Scientist: The target is ferrous iron transport protein A, from Archaea: MNSRYERLSNAPENLELKIVRINSRNPIVRRKLMDLGLLPGTKVKIVRRAPLGDPIEISVKGYQLSLRICEAEHVIVAENGKVKQHDSTSFPKRR

The starting antibody Fv, numbered sequentially along each chain, is: VH: QVQLVESGGGVVQPGRSLRLSCAASGFTVSSYNMHWVRQTPDRGLEWVAIIQSGSGKTFYADSVKGRFTISRDNYKNTLYLQMNSLRAEDTAVYFCARSNPSPRYGLAFDYWGQGTLVTVSS VL: DIQMTQSPSTLSASVGDRVTITCRASQSVSDLLAWYQQKPGKAPKLLIYKASSLYTGVPSRFSGSGSGTEFTLTISGLQPDDFVTYYCLQTTGEATFGQGTKVEIK

Backbone model:
Amino acid sequence: MNSRYERLSNAPENLELKIVRINSRNPIVRRKLMDLGLLPGTKVKIVRRAPLGDPIEISVKGYQLSLRICEAEHVIVAENGKVKQHDSTSFPKRR
Amino acid sequence: QVQLVESGGGVVQPGRSLRLSCAASGFTVSSYNMHWVRQTPDRGLEWVAIIQSGSGKTFYADSVKGRFTISRDNYKNTLYLQMNSLRAEDTAVYFCARSNPSPRYGLAFDYWGQGTLVTVSS
Amino acid sequence: DIQMTQSPSTLSASVGDRVTITCRASQSVSDLLAWYQQKPGKAPKLLIYKASSLYTGVPSRFSGSGSGTEFTLTISGLQPDDFVTYYCLQTTGEATFGQGTKVEIK
Repeated sequence: MNSRYERLSNAPENLELKIVRINSRNPIVRRKLMDLGLLPGTKVKIVRRAPLGDPIEISVKGYQLSLRICEAEHVIVAENGKVKQHDSTSFPKRR
Repeated sequence: QVQLVESGGGVVQPGRSLRLSCAASGFTVSSYNMHWVRQTPDRGLEWVAIIQSGSGKTFYADSVKGRFTISRDNYKNTLYLQMNSLRAEDTAVYFCARSNPSPRYGLAFDYWGQGTLVTVSS
Repeated sequence: DIQMTQSPSTLSASVGDRVTITCRASQSVSDLLAWYQQKPGKAPKLLIYKASSLYTGVPSRFSGSGSGTEFTLTISGLQPDDFVTYYCLQTTGEATFGQGTKVEIK
């Protein structure tokens, strides 16, 4: 069913996503993902999946990298452009 | 009550074609990764092809690329393998299998059919 | 392409024995390793997934361990039904099976 948030490992290909948070209790995993540039607010897109679904190739910050599903499952994402802005300078667009 | 039943195996001459079917019940084929795997006594188990859940993207082992086509019919809940330009080395028992696309299950093949024999000989 | 090598190819043992089967990958497969049992004339049956997780309904005498490139299946206290063939499967990228290990009664 539709969810506001999803694990990157389960997201559709070719959909522009935004990273919401890294959801892991393992500091080594958190540090590795952060070192790869997978930070909250970063745009990401799955470009392709390997045949069985692991690894995935993602586009982030203008480059592509390969990510294992065991890593990607800790990256929480939302569809980019579906989140309404609430500050006084960001009005809903009429279209 | 997950069940997979293959059919369509038989004896064919080299260069000919054969189409295998795998009727699925107890789950929706488009919700799982679906595979063909073949087995011979001397080469063991060999993964042949996958059609991915949802997207329906297909991938093939190098040994069959360009000759075999995996497909599914979501109305009939059935997986297919179209085998063209058959060679003697394609002789095997062919299984269909599924894997859950969730990484929690390690992408393992949890359910298999009983297999159908394809013999390619003159 | 990832090569999987099982050892031994054949193993002779007695009922009640503890046996270990090894699977080595040519490059890391992380924990994406499964173990299967296959009886003659039947399809493979899943025993262990994700290197060490016991599949539903599989007896606890079966256990798996390892990660990366080296994995083991251990059968503690062999039963008559266990004298069959075992395969490992890696699921990183494309799927690749080991060549199998036949467990025979001594």

Colleague: All structures here, and all gains or losses in binding, are computed rather than measured.

Scientist: What does heavy I50S/L107I do? I50 rests against target P51 and L52, and L107 against L52.

Colleague: The mutant comes out behind in the prediction, with no reliable pose. Serine probably gives up hydrophobic contact, but either mutation could be responsible.

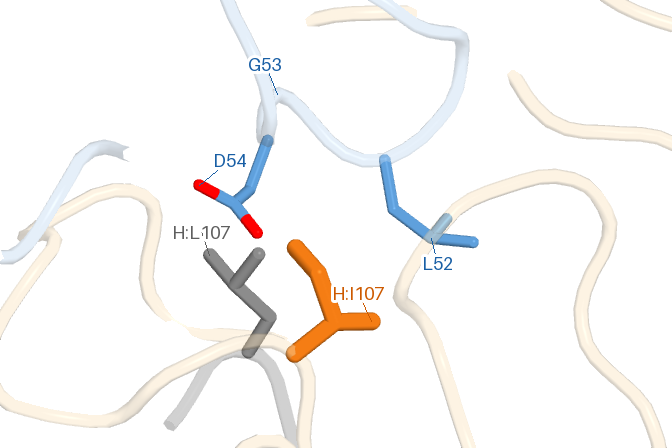
Heavy L107I overlaid on the earlier pose near target L52, G53 and D54, with the old side chain gray, the new orange and the target blue. These views use one predicted model apiece and draw its polar contacts as dashes; the text counts only contacts that most of the models share.

Scientist: And heavy I50L alone, against that same P51 and L52?

Colleague: It also falls behind, and its placement is uncertain. Leucine is just as greasy, so isoleucine's branching pattern may matter here.

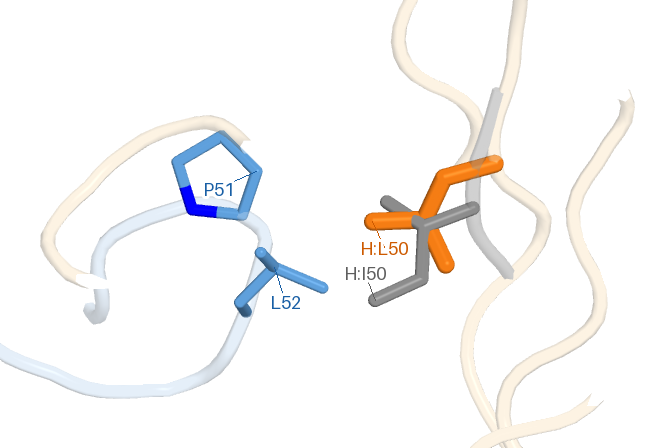
Heavy I50L beside target P51 and L52.

Scientist: What about light T91N/E94P in CDR-L3? T91 grazes target L52 and D54, while E94 lies against P51.

Colleague: The prediction puts it behind, without a dependable pose. Proline might distort the loop beside light G93, which hydrogen-bonds to the target backbone, though asparagine could also contribute.

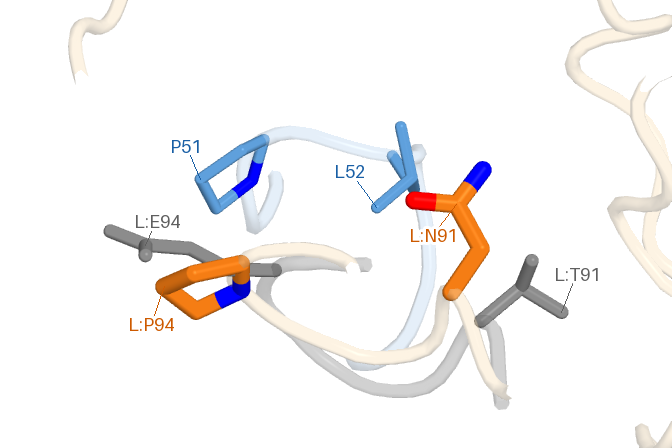
Light T91N/E94P overlaid on the earlier pose near target P51 and L52.

Scientist: Light L32 in CDR-L1 leans on target D54. How does L32E fare?

Colleague: It comes out about level. Glutamate keeps the contact but brings like charges together, and the contacts don't explain why that is tolerated. Leucine stays.

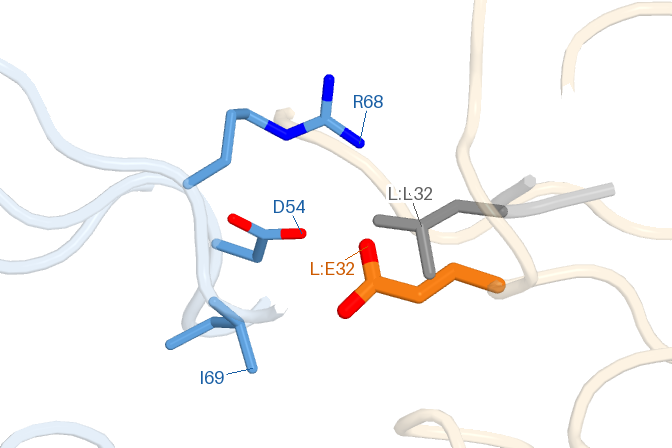
Light L32E with target D54, R68 and I69.

Scientist: Take heavy P103G with light A95Y. The proline meets target I69 in a helix, and the alanine meets L52.

Colleague: That pair ends up behind, with no clear docking. Glycine may loosen CDR-H3, or tyrosine may crowd L52.

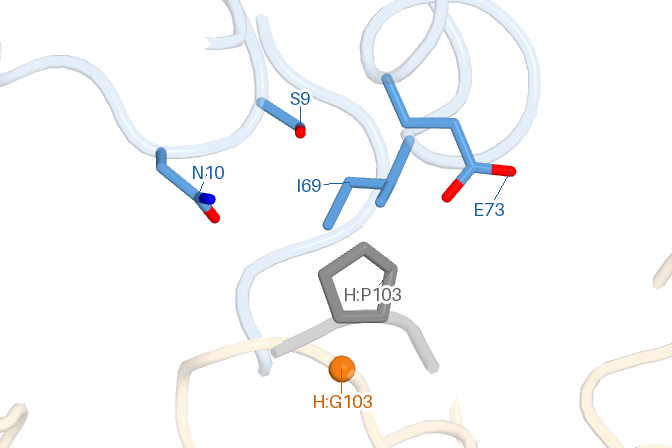
Heavy P103G overlaid on the earlier pose near target I69 and E73.

Scientist: And heavy S99T/P103R? S99 has no steady contact, while P103 touches target I69.

Colleague: Behind again in the prediction, and not reliably placed. Losing proline's rigid ring could hurt both P103 mutants, but neither isolates that change.

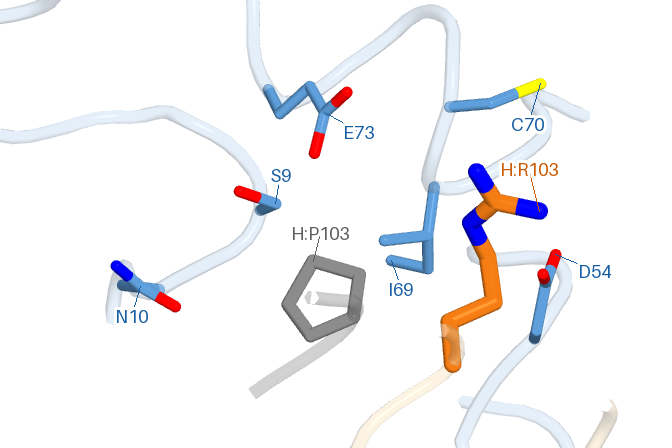
Heavy P103R near target D54, I69 and E73.

Scientist: Light T92 only brushes target D54, P55 and R68. What happens with T92R?

Colleague: It comes out behind, and no convincing pose emerges. A positive charge near target R68 may be unwelcome.

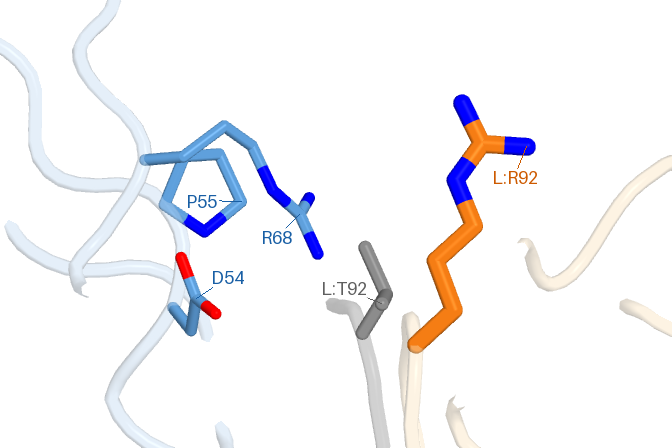
Light T92R with target D54, P55 and R68.

Scientist: What about light E94Y, where glutamate sits against target P51?

Colleague: This mutant comes out ahead in the prediction and becomes the working design. Tyrosine keeps the P51 contact, and an aromatic face probably suits the proline ring better than a charged carboxylate does.

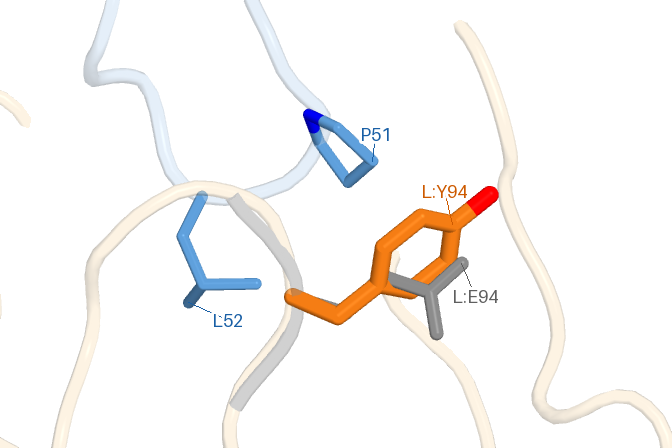
Light E94Y beside target P51 and L52.

Scientist: From there, how does light V29I/T91I do? V29 skims target R68, and T91 now presses on L52.

Colleague: It trails the working design. Both isoleucines keep the old contacts, so these don't explain the loss.

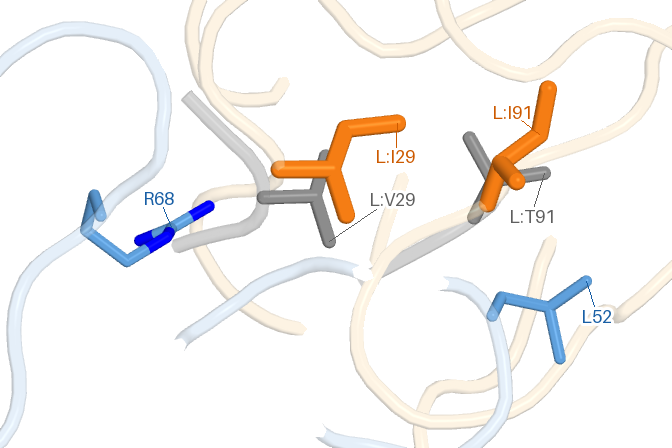
Light V29I/T91I with target L52 and R68.

Scientist: And light T92F, replacing the threonine that grazes target D54, P55 and R68?

Colleague: The prediction is essentially unchanged, so threonine stays. The ring settles on P55, heavy P103 reaches target C70, and heavy L107 reaches D54. Light S30 replaces S28 in hydrogen-bonding to R68, while light T91 loses its packing on L52. The gains and losses may cancel.

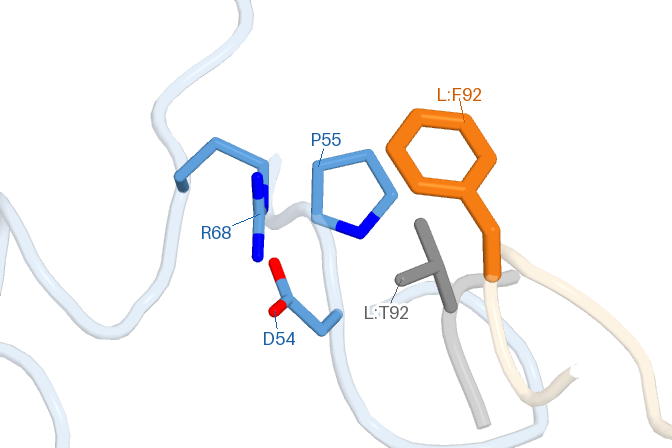
Light T92F with target D54, P55 and R68.

Scientist: What does light T91G do, given that T91 lies against target L52?

Colleague: It comes out far behind, with no trustworthy pose. Removing the side chain probably leaves a gap beside L52 and makes the loop floppier.

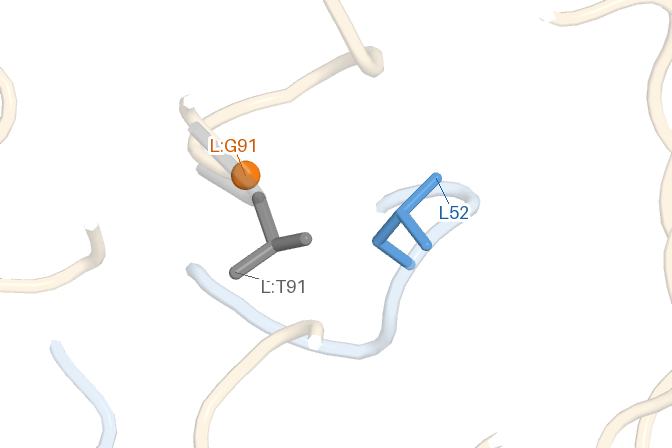
Light T91G overlaid on the earlier pose near target L52.

Scientist: Heavy F109 in CDR-H3 also touches target L52. What about F109R?

Colleague: The prediction places it far behind and cannot settle on a docking. Arginine likely puts a charge into the nonpolar pocket around that leucine.

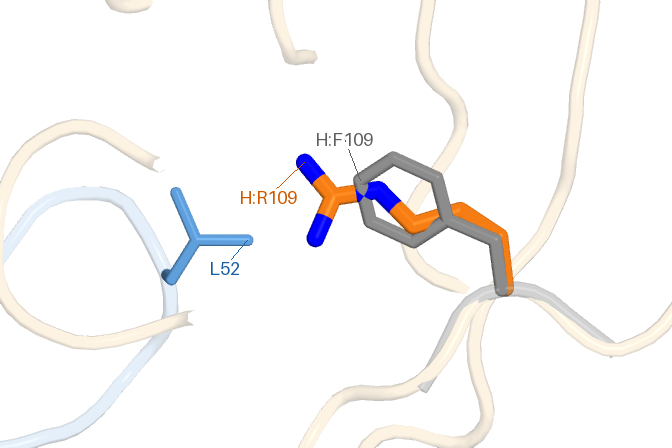
Heavy F109R overlaid on the earlier pose near target L52.

Scientist: And heavy L107Y? The leucine currently contacts target L52 and I69.

Colleague: That one lands behind. Tyrosine lies against D54 and gives up both hydrophobic partners, perhaps because its ring is too bulky for the leucine's place.

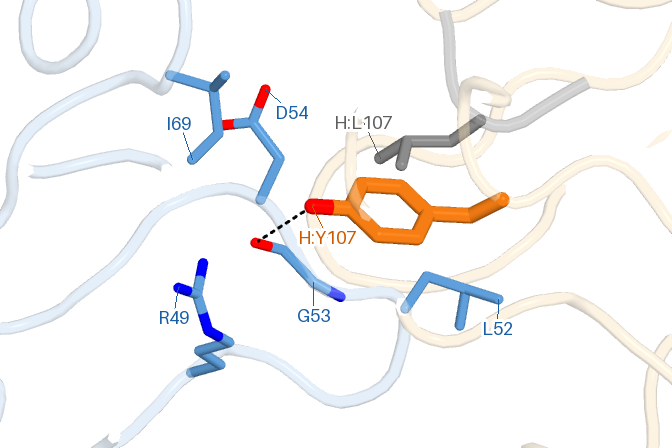
Heavy L107Y with target L52, D54 and I69.

Scientist: Consider heavy F59L with light S30N. F59 covers target P51, and S30 brushes R68 and C70.

Colleague: Together they fall far behind, with no firm placement. Losing an aromatic ring on P51 is a plausible cause, though S30N could share the blame.

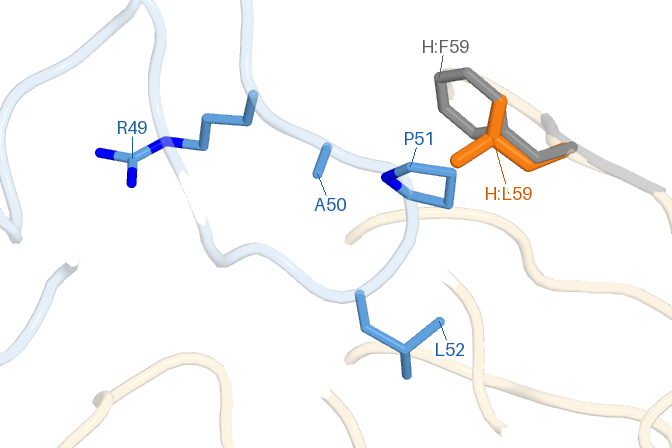
Heavy F59L overlaid on the earlier pose near target P51 and L52.

Scientist: How about light A95V, where alanine meets target L52?

Colleague: It is far behind in the prediction, and its pose is unresolved. The space may fit little more than a methyl group, consistent with the earlier A95Y pair.

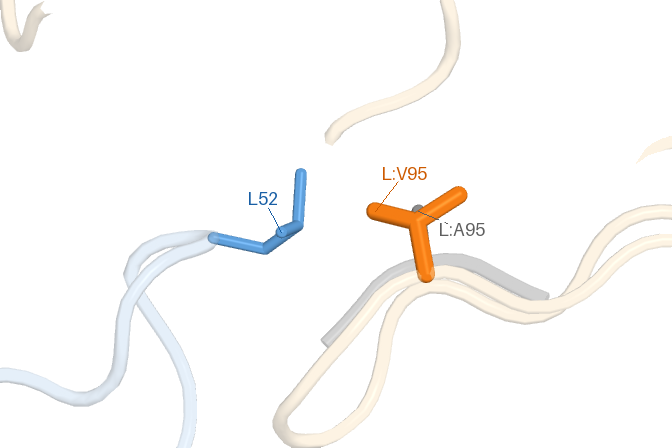
Light A95V overlaid on the earlier pose near target L52.

Scientist: What about light S30D/T92F? S30 skims target R68 and C70, and T92 skims D54, P55 and R68.

Colleague: The pair comes out ahead and becomes the working design. Light D30 and D31 both form salt bridges with R68, while light F92 and L32 lie against it. F92 also covers P55, and heavy L107 reaches D54, though light S28 loses its hydrogen bond. Since T92F alone was level, the new negative charge probably tips the balance, possibly helped by the ring.

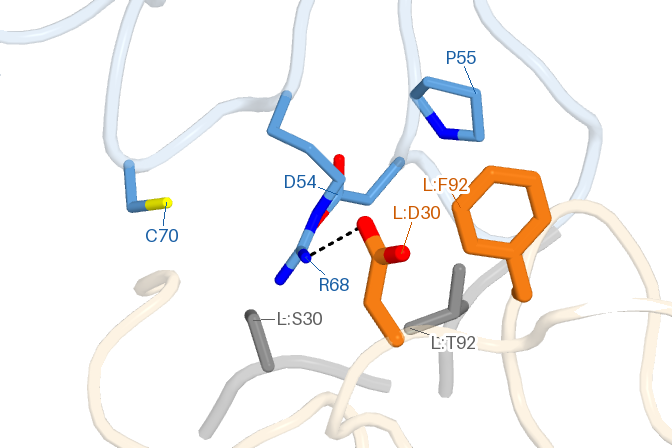
Light S30D/T92F with target D54, P55, R68 and C70.

Scientist: And light F92D/G93N? F92 rests on target P55 and R68, and G93 makes backbone hydrogen bonds with L52 and D54.

Colleague: The prediction drops it far behind, without a credible pose. Aspartate removes the ring and adds negative charge near D54, while asparagine may disturb the backbone pairing. Their effects can't be separated.

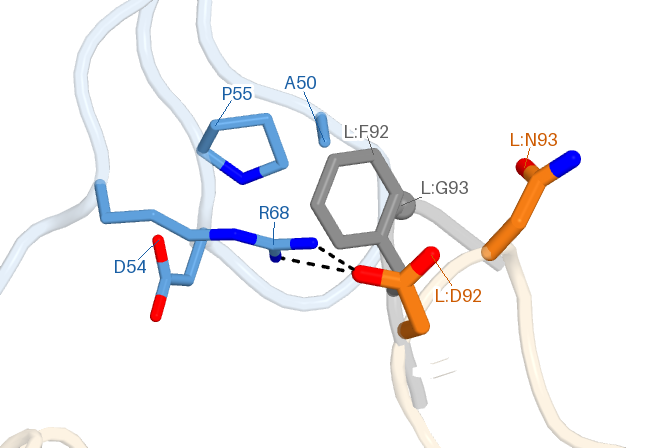
Light F92D/G93N with target D54, P55 and R68.

Scientist: What does heavy L107N with light T91V do? L107 lies against target L52 and D54, which T91 now only grazes.

Colleague: It comes out ahead and is carried forward. N107 keeps the L52 contact and hydrogen-bonds to the backbone of D54, while V91 nestles against L52. Heavy Q52 loses its bond to target A50, and light A95 its packing on L52. Asparagine offers a polar partner at roughly leucine's size, and valine is a nonpolar match for threonine's shape, so either or both may help.

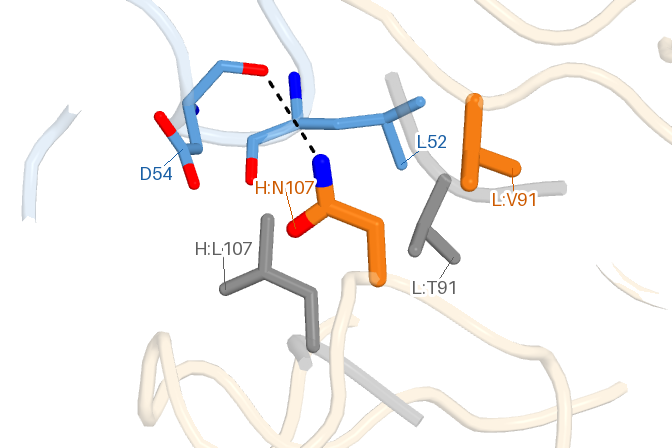
Heavy L107N and light T91V with target L52 and D54.

Scientist: Which design is best overall?

Colleague: That one, carrying heavy L107N and light S30D/T91V/T92F/E94Y. It comes out far ahead of the start in the prediction, with a moderately confident interface: VH: QVQLVESGGGVVQPGRSLRLSCAASGFTVSSYNMHWVRQTPDRGLEWVAIIQSGSGKTFYADSVKGRFTISRDNYKNTLYLQMNSLRAEDTAVYFCARSNPSPRYGNAFDYWGQGTLVTVSS VL: DIQMTQSPSTLSASVGDRVTITCRASQSVDDLLAWYQQKPGKAPKLLIYKASSLYTGVPSRFSGSGSGTEFTLTISGLQPDDFVTYYCLQVFGYATFGQGTKVEIK

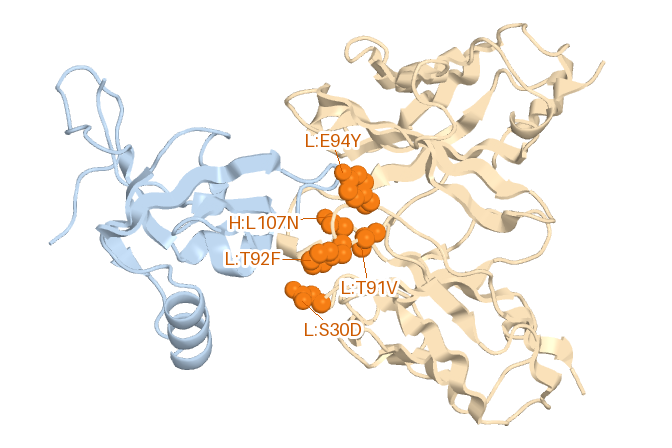
The final complex, with the target pale blue, the binder pale orange and the side chains that differ from the start as orange spheres.

Scientist: So what does this target want from a binder?

Colleague: The predictions favor a close fit around its loop from P51 to P55. Target P51 suits aromatic rings, at heavy F59 and light Y94, and P55 takes another at light F92. Target L52 suits snug nonpolar neighbors such as heavy I50 and light V91. Light G93, heavy Q52 and heavy N107 supply hydrogen bonds to the loop's backbone. Beyond it, target R68 favors acidic partners at light 30 and 31, and heavy P103 covers I69. Several of these preferences rest on paired mutations.

The predictions argue against extra bulk at light 95 or heavy 107, glycine at light 91, and arginine at heavy 109 or light 92. Near target L52, even swapping heavy I50 for leucine is predicted to cost binding.